The target is an N-acetyltransferase domain-containing protein from an unclassified Acidocella, possibly just one domain of it.

Target sequence: MTKPSPANIAIIECRADTPDFDECFAIRLEVFVQEQKVPLAEERDTLDGAARHFLARLDNQPVATARLLTLPDGYARIGRVAVLAAYRGSGIGAKLMRHIETITPAHTIILDAQLQAMKFYASLGYQEAGEIFLEAGIAHREMRKNRLFST

The site is a largely acidic helix with exposed hydrophobic side chains, together with neighboring loops. Against it we place a 63-residue minibinder.

Starting sequence: MKRRRASSRRTLRFLRLIAKEMKQKGGGTAEEAIKEAKKYYSFLSSEFLKLLIKAIKELYKKQ

The predicted pose of the binder on its target:
Amino acid sequence: MTKPSPANIAIIECRADTPDFDECFAIRLEVFVQEQKVPLAEERDTLDGAARHFLARLDNQPVATARLLTLPDGYARIGRVAVLAAYRGSGIGAKLMRHIETITPAHTIILDAQLQAMKFYASLGYQEAGEIFLEAGIAHREMRKNRLFST
Amino acid sequence: MKRRRASSRRTLRFLRLIAKEMKQKGGGTAEEAIKEAKKYYSFLSSEFLKLLIKAIKELYKKQ
């Protein structure tokens, strides 16, 4: 067994202006800026200050992050979902997403999925909504998960 | 009271990247680059900002 089990993952919530958020931001820089070539200025986001941030640690090492924004009318947005390359495919991303879904009371969760990640989000119950668009030169599609009020 | 967790090597590596960005925006003086850093990166911890300020000053010493 060379990949970690999801049971060995500790997930914490943090806010901007904390050392744990510094680790969230560093993971985003490695995945989005360094790996995916998003410009650093575009990765900086004025929404980080008001958002709820989540850091996954494996054996005390920061390995994944995501951001939760509360929106009007019972919506929420999950974004900035990043798992370090060495830890992909081991269930860390799914555990992180499920943790956040337990935390937010939103009836509908929205995200913008890179096309290569759409199957991952579909496996968690997210459904495609709308057309493909480009952001930072990378193709995306909005996906949504309706929960308590889908009827 | 517990000691704060030390910044990871990844976080410290990106300190230099951010310091270079801030030097570019600040131009000729460390004071202007530090002002830009406080403007754009106030969402990072005070510990990180202190290290960032030190890194910016070091870049201007190496003219």
């Amino acid at each position: 067994m060379t990949k970690p089990s999801p049971a060995n993952i500790a997930i914490i919530e943090c806010r901007a202006d904390t050392p744990d958020f510094d680790e969230c931001f560093a993971i985003r820089l490695e995945v989005f800026v360094q790996e995916q070539k998003v410009p650093l200025a575009e990765e900086r986001d004025t929404l980080d200050g008001a958002a709820r941030h989540f850091l996954a640690r494996l054996d005390n090492q920061p390995v994944a992050t995501a951001r939760l924004l509360t929106l009007p009318d019972g919506y929420a947005r999950i974004g900035r979902v990043a798992v370090l390359a060495a830890y992909r495919g081991s269930g860390i991303g799914a555990k992180l997403m499920r943790h956040i879904e337990t935390i937010t009371p939103a009836h509908t969760i929205i995200l913008d999925a890179q096309l290569q990640a759409m199957k991952f989000y579909a496996s968690l119950g997210y459904q495609e909504a709308g057309e493909i668009f480009l952001e930072a030169g990378i193709a995306h599609r909005e996906m949504r998960k309706n929960r308590l009020f889908s009827t | 009271m517990k000691r704060r967790r030390a910044s990871s090597r990844r976080t410290l590596r990106f300190l230099r990247l951010i310091a270079k960005e801030m030097k570019q925006k600040g131009g000729g003086t460390a004071e202007e680059a530090i002002k830009e850093a406080k403007k754009y990166y106030s969402f990072l911890s005070s510990e990180f900002l202190k290290l960032l300020i030190k890194a910016i000053k070091e870049l201007y010493k190496k003219q």

The binder's first helix lays Phe14 over target Ala26 and Leu29, while its Arg10 and Arg13 pair with target Glu30. A binder loop carrying Tyr41, Phe43, Leu44 and Ser45 covers the region around target Phe21, Asp22 and Phe25. All structures and binding outcomes here are computational estimates, and none has been measured. Each candidate is built on and compared with the baseline, the best design so far.

The first candidate, L17M+L44I+S45D, is strongly disfavored by the calculation. In the baseline, binder Leu17 touches target Leu40, binder Leu44 lies against target Phe21 and Phe25, and binder Ser45 hydrogen-bonds to target Asp22. The candidate has no reliable placement, so repulsion between its Asp45 and target Asp22 is only a plausible cause.

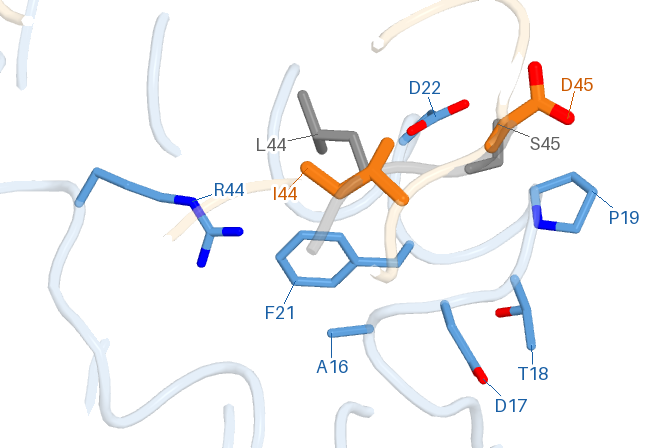
S45D and L44I near target Phe21 and Asp22, with old side chains gray, new ones orange and target residues blue. Throughout, dashed lines are the polar contacts of just the one model drawn; the description keeps to bonds found in a majority of the models.

R5T+R10Y is predicted to bind more weakly. Binder Thr5 gives up contacts with target Arg57 and Asn60. Binder Tyr10 still touches target Glu30 and Leu84, but a neutral ring cannot reproduce arginine's salt bridge to the glutamate, which may explain part of the loss.

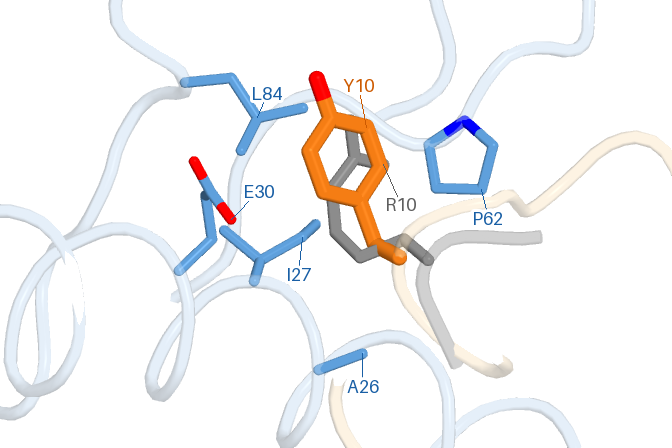
R10Y beside target Ala26, Glu30 and Leu84.

With R10V+Y40Q, the modelled interface deteriorates. The binder's short Val10 reaches only target Ala26, while its Gln40 adds a hydrogen bond to target Arg44. That bond apparently does not repay the lost contacts with target Glu30 and Leu84.

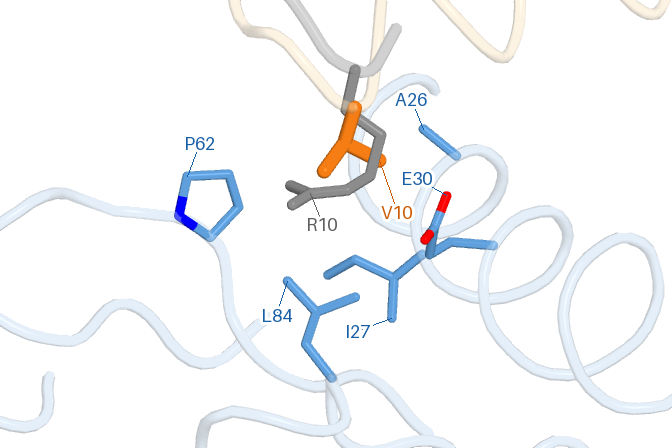
R10V with target Ala26, Glu30 and Leu84.

R4F+E21L is predicted to destabilize the complex severely. Binder Arg4 normally rests on target Pro19, and binder Glu21 touches target Leu40 and pairs with Arg44. Both mutations trade charge for hydrophobic surface, but without a trustworthy model of the complex we cannot assign blame.

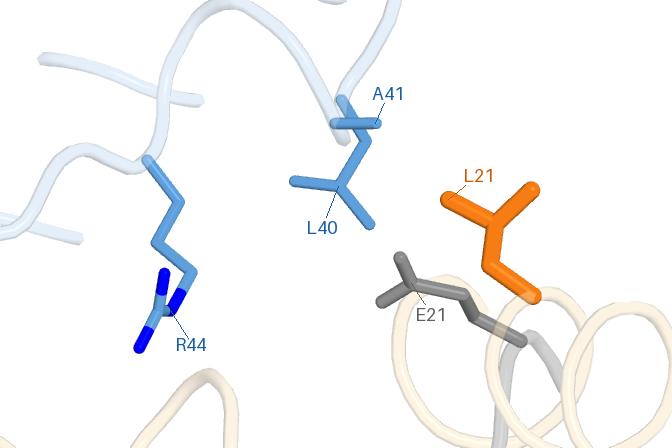
E21L near target Leu40 and Arg44.

T11V+Y40N is predicted to bind more tightly, and both mutations enter the baseline. Binder Val11 exchanges threonine's hydrogen bond to target Glu23 for packing against Asp22 and Glu23. Binder Asn40 keeps contact with target Arg44, and binder Arg10 now also reaches target Ile27. An exposed hydrogen bond competes with water, so packing may be worth more here, though neither mutation is tested alone.

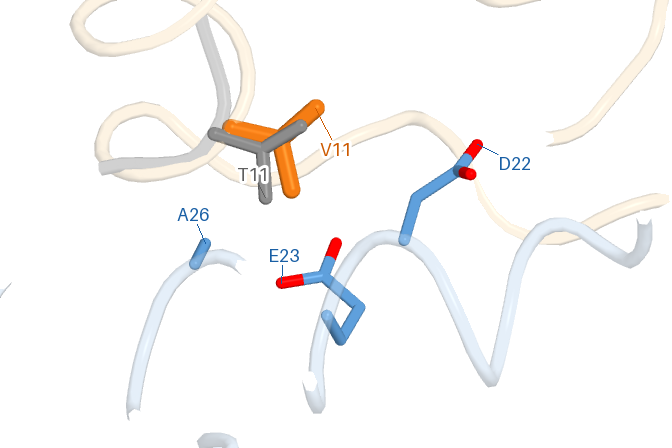
T11V among target Asp22, Glu23 and Ala26.

The calculation disfavors F14A+K25P+S45R. Binder Phe14 spans target Ala26, Leu29, Glu30 and Gln34, whereas alanine retains only Ala26. Binder Arg45 replaces serine's hydrogen bonds to target Asp22 with a salt bridge. Binder Pro25 removes a positive charge near target Arg44, but proline can distort a helix. New packing by binder Leu17 and Ile18 seems insufficient to compensate, and binder Phe43 loses its backbone hydrogen bond to target Asp17.

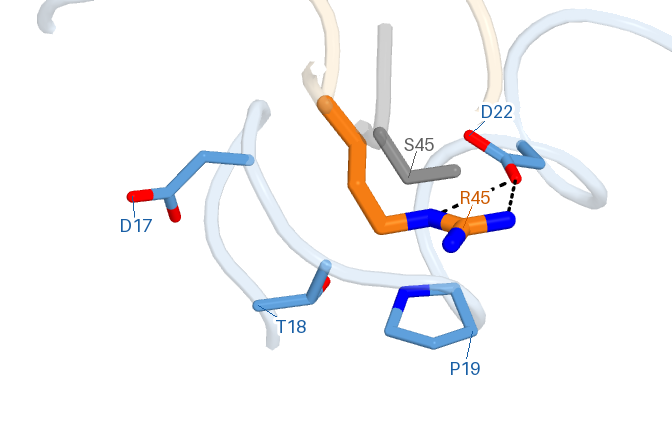
S45R alongside target Asp17, Thr18, Pro19 and Asp22.

L44N+K57E is predicted to be harmful. Binder Asn44 stays against target Phe21 and Phe25 and hydrogen-bonds to Asp22, but binder Phe43 leaves those rings for target Thr46, Asp48 and Gly49. That shift could be the cost. So could the charge reversal at binder position 57, although it makes no lasting target contact.

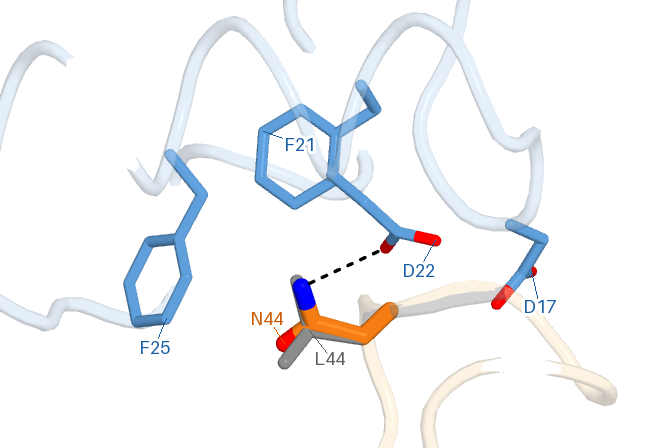
L44N next to target Phe21, Asp22 and Phe25.

S8F+E21D+Y41F is predicted to bind far more weakly. No dependable pose emerges, so we reason from what is removed. The hydroxyls of binder Ser8 and Tyr41 can bond to target Glu23 and Arg44, respectively, and phenylalanine has no such group. Shortening binder Glu21 may also strain its salt bridge to target Arg44.

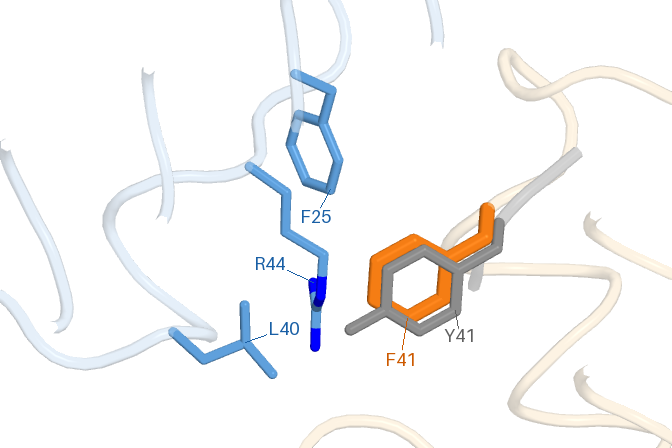
Y41F with target Phe25, Leu40 and Arg44.

R5K+N40D is predicted to be harmless but no better, so the baseline stands. Binder Lys5 lets go of target Arg57 and Asn60, while binder Asp40 gains a salt bridge to target Arg44. The effects may cancel, or both may be small.

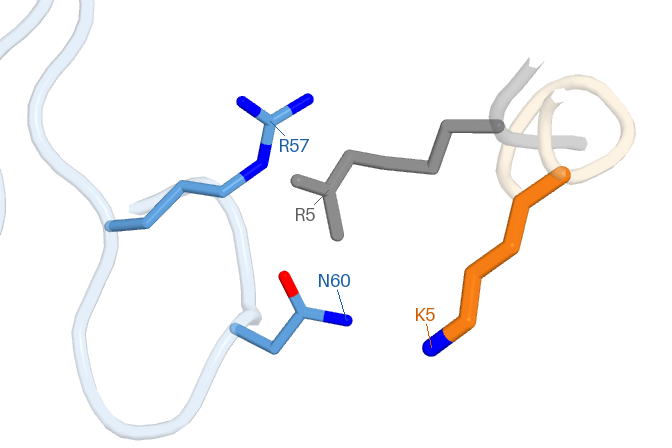
R5K near target Arg57 and Asn60.

Under S8R+L44F+S45N, the modelled interface deteriorates sharply, and the binder's position becomes uncertain. Larger side chains replace the binder serines that hydrogen-bond to target Glu23 and Asp22, and the leucine lying against target Phe21 and Phe25. Crowding at these close contacts is a reasonable guess.

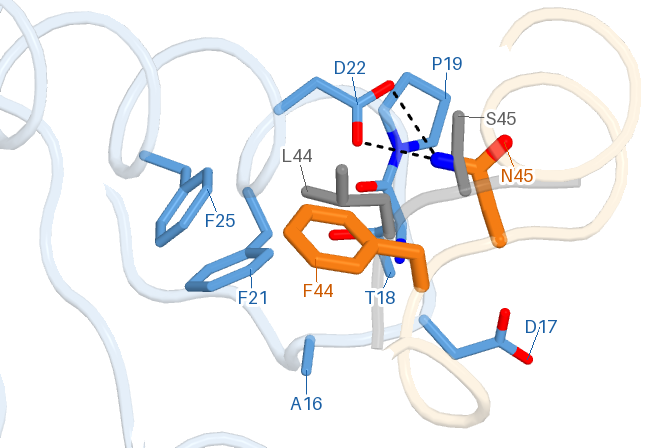
S45N and L44F beside target Pro19, Phe21, Asp22 and Phe25.

R10N+L44A is heavily disfavored by the calculation. Binder Asn10 hydrogen-bonds to the backbone of target Ala26 but forfeits the Glu30 salt bridge. Binder Ala44 only grazes target Asp17 and Asp22 and no longer reaches Phe21 or Phe25. Shorter side chains probably weaken both parts of the interface at once.

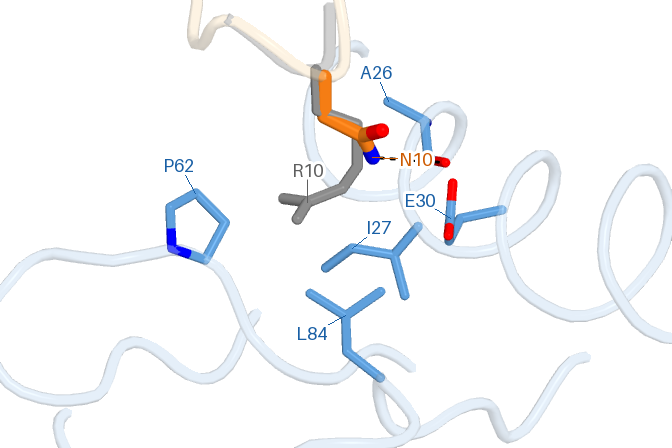
R10N among target Ala26, Ile27, Glu30 and Leu84.

R10E+F14M+L44A is predicted to be very harmful. The binder moves to a different pose, with its Glu10 pairing with target Arg77 and Arg80, its Met14 among target Leu47, Leu69 and Leu71, and its Ala44 on target Ala50. Repulsion from target Glu30 may help drive it off the original site. New salt bridges alone do not imply a better design.

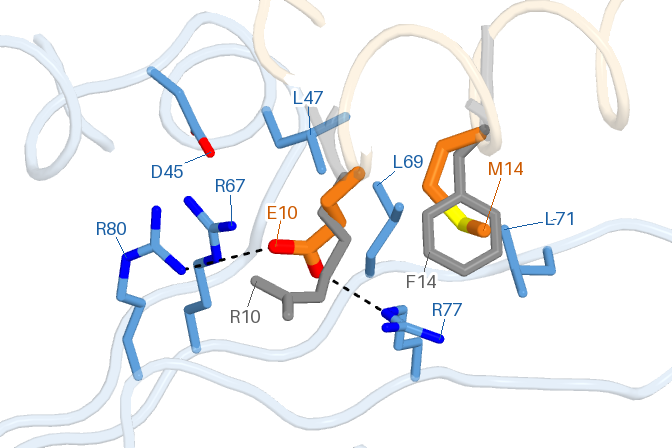
R10E and F14M near target Leu47, Arg77 and Arg80, with the old binder overlaid on the new pose.

For V11I+F14Q, predicted binding is much weaker. Binder Ile11 touches target Glu23 but no longer Asp22. Binder Gln14 hydrogen-bonds to target Gln34, yet puts a polar group over Ala26 and Leu29, which likely prefer a ring. Binder Ser8 also loses its backbone hydrogen bond with target Glu23, and binder Glu21 its salt bridge.

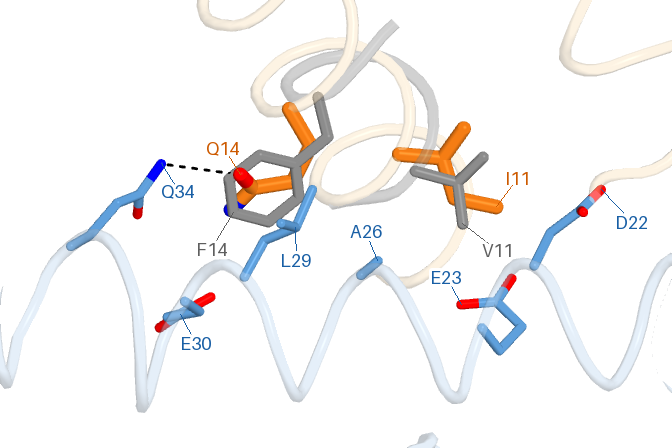
F14Q and V11I along target Glu23, Ala26, Leu29 and Gln34.

N40D+Y41I is predicted to destabilize the complex greatly. Binder Asp40 pairs with target Arg44, but binder Ile41 only brushes that arginine, losing tyrosine's hydrogen bond to it and the contact with target Phe25. Since N40D is tolerated alongside R5K, Y41I is the likelier cause.

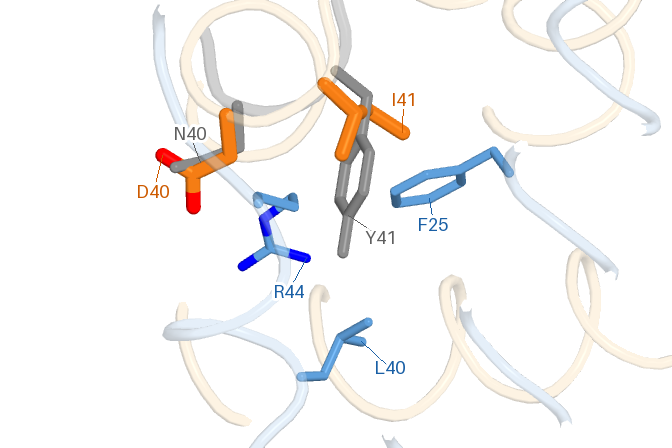
Y41I and N40D facing target Phe25 and Arg44.

The calculation favors F14Y+K25N+F43H, which becomes the baseline. Binder Tyr14 preserves phenylalanine's contacts, and binder Asn25 removes a like charge near target Arg44. Binder His43 keeps the backbone bond to target Asp17 and the contact with Phe21, while trading target Phe25 and Arg44 for Asp48. Less repulsion and a more polar ring beside an acid may both help, even though binder Glu21 loses its salt bridge, but the contributions cannot be separated.

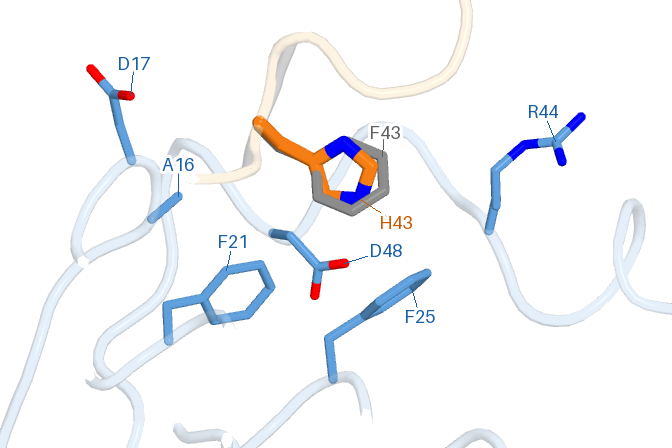
F43H with target Asp17, Phe21, Phe25 and Asp48.

E32K+L44N leaves predicted binding about the same and is not carried forward. Binder position 32 has no persistent target contact before or after. Binder Asn44 stays on target Phe21 and Phe25 and adds a hydrogen bond to Asp22, while the bond to target Arg44 passes from binder Tyr41 to Asn40. Asparagine thus seems tolerable at position 44 in this setting.

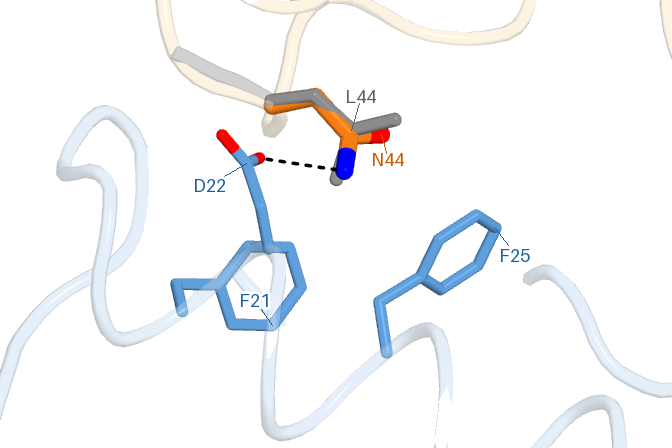
L44N against target Phe21, Asp22 and Phe25.

The best design overall carries T11V+F14Y+K25N+Y40N+F43H. It is predicted to bind far more tightly than the start, with a confidently modelled interface.

Final sequence: MKRRRASSRRVLRYLRLIAKEMKQNGGGTAEEAIKEAKKNYSHLSSEFLKLLIKAIKELYKKQ

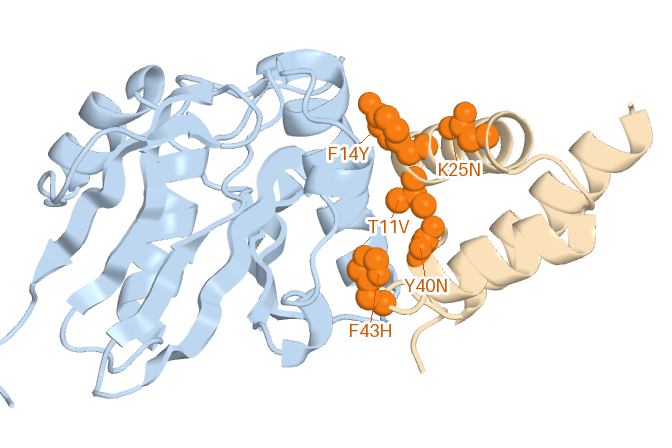
The final complex, with the target pale blue, the binder pale orange and side chains that differ from the start as orange spheres.

Along the target's acidic helix, the predictions favor binder arginines at positions 10 and 13 facing target Glu30, and an aromatic ring at 14 covering target Ala26 and Leu29. In the binder loop, they favor Tyr41 spanning target Phe25 and Arg44, and a medium-sized residue at 44, leucine or sometimes asparagine, against target Phe21 and Phe25. Binder Ser8 and Ser45 supply compact hydrogen-bonding partners for target Glu23 and Asp22. Binder Val11 with Asn40, and Tyr14 with Asn25 and His43, are favored as sets.

The predictions disfavor candidates that replace binder Arg10, Tyr41 or either of those serines, remove the ring at 14, or shrink 44 to alanine. Candidates replacing binder Glu21 also fare badly, although its salt bridge is absent from the final model. Because every candidate combines mutations, these preferences for individual positions remain inferences.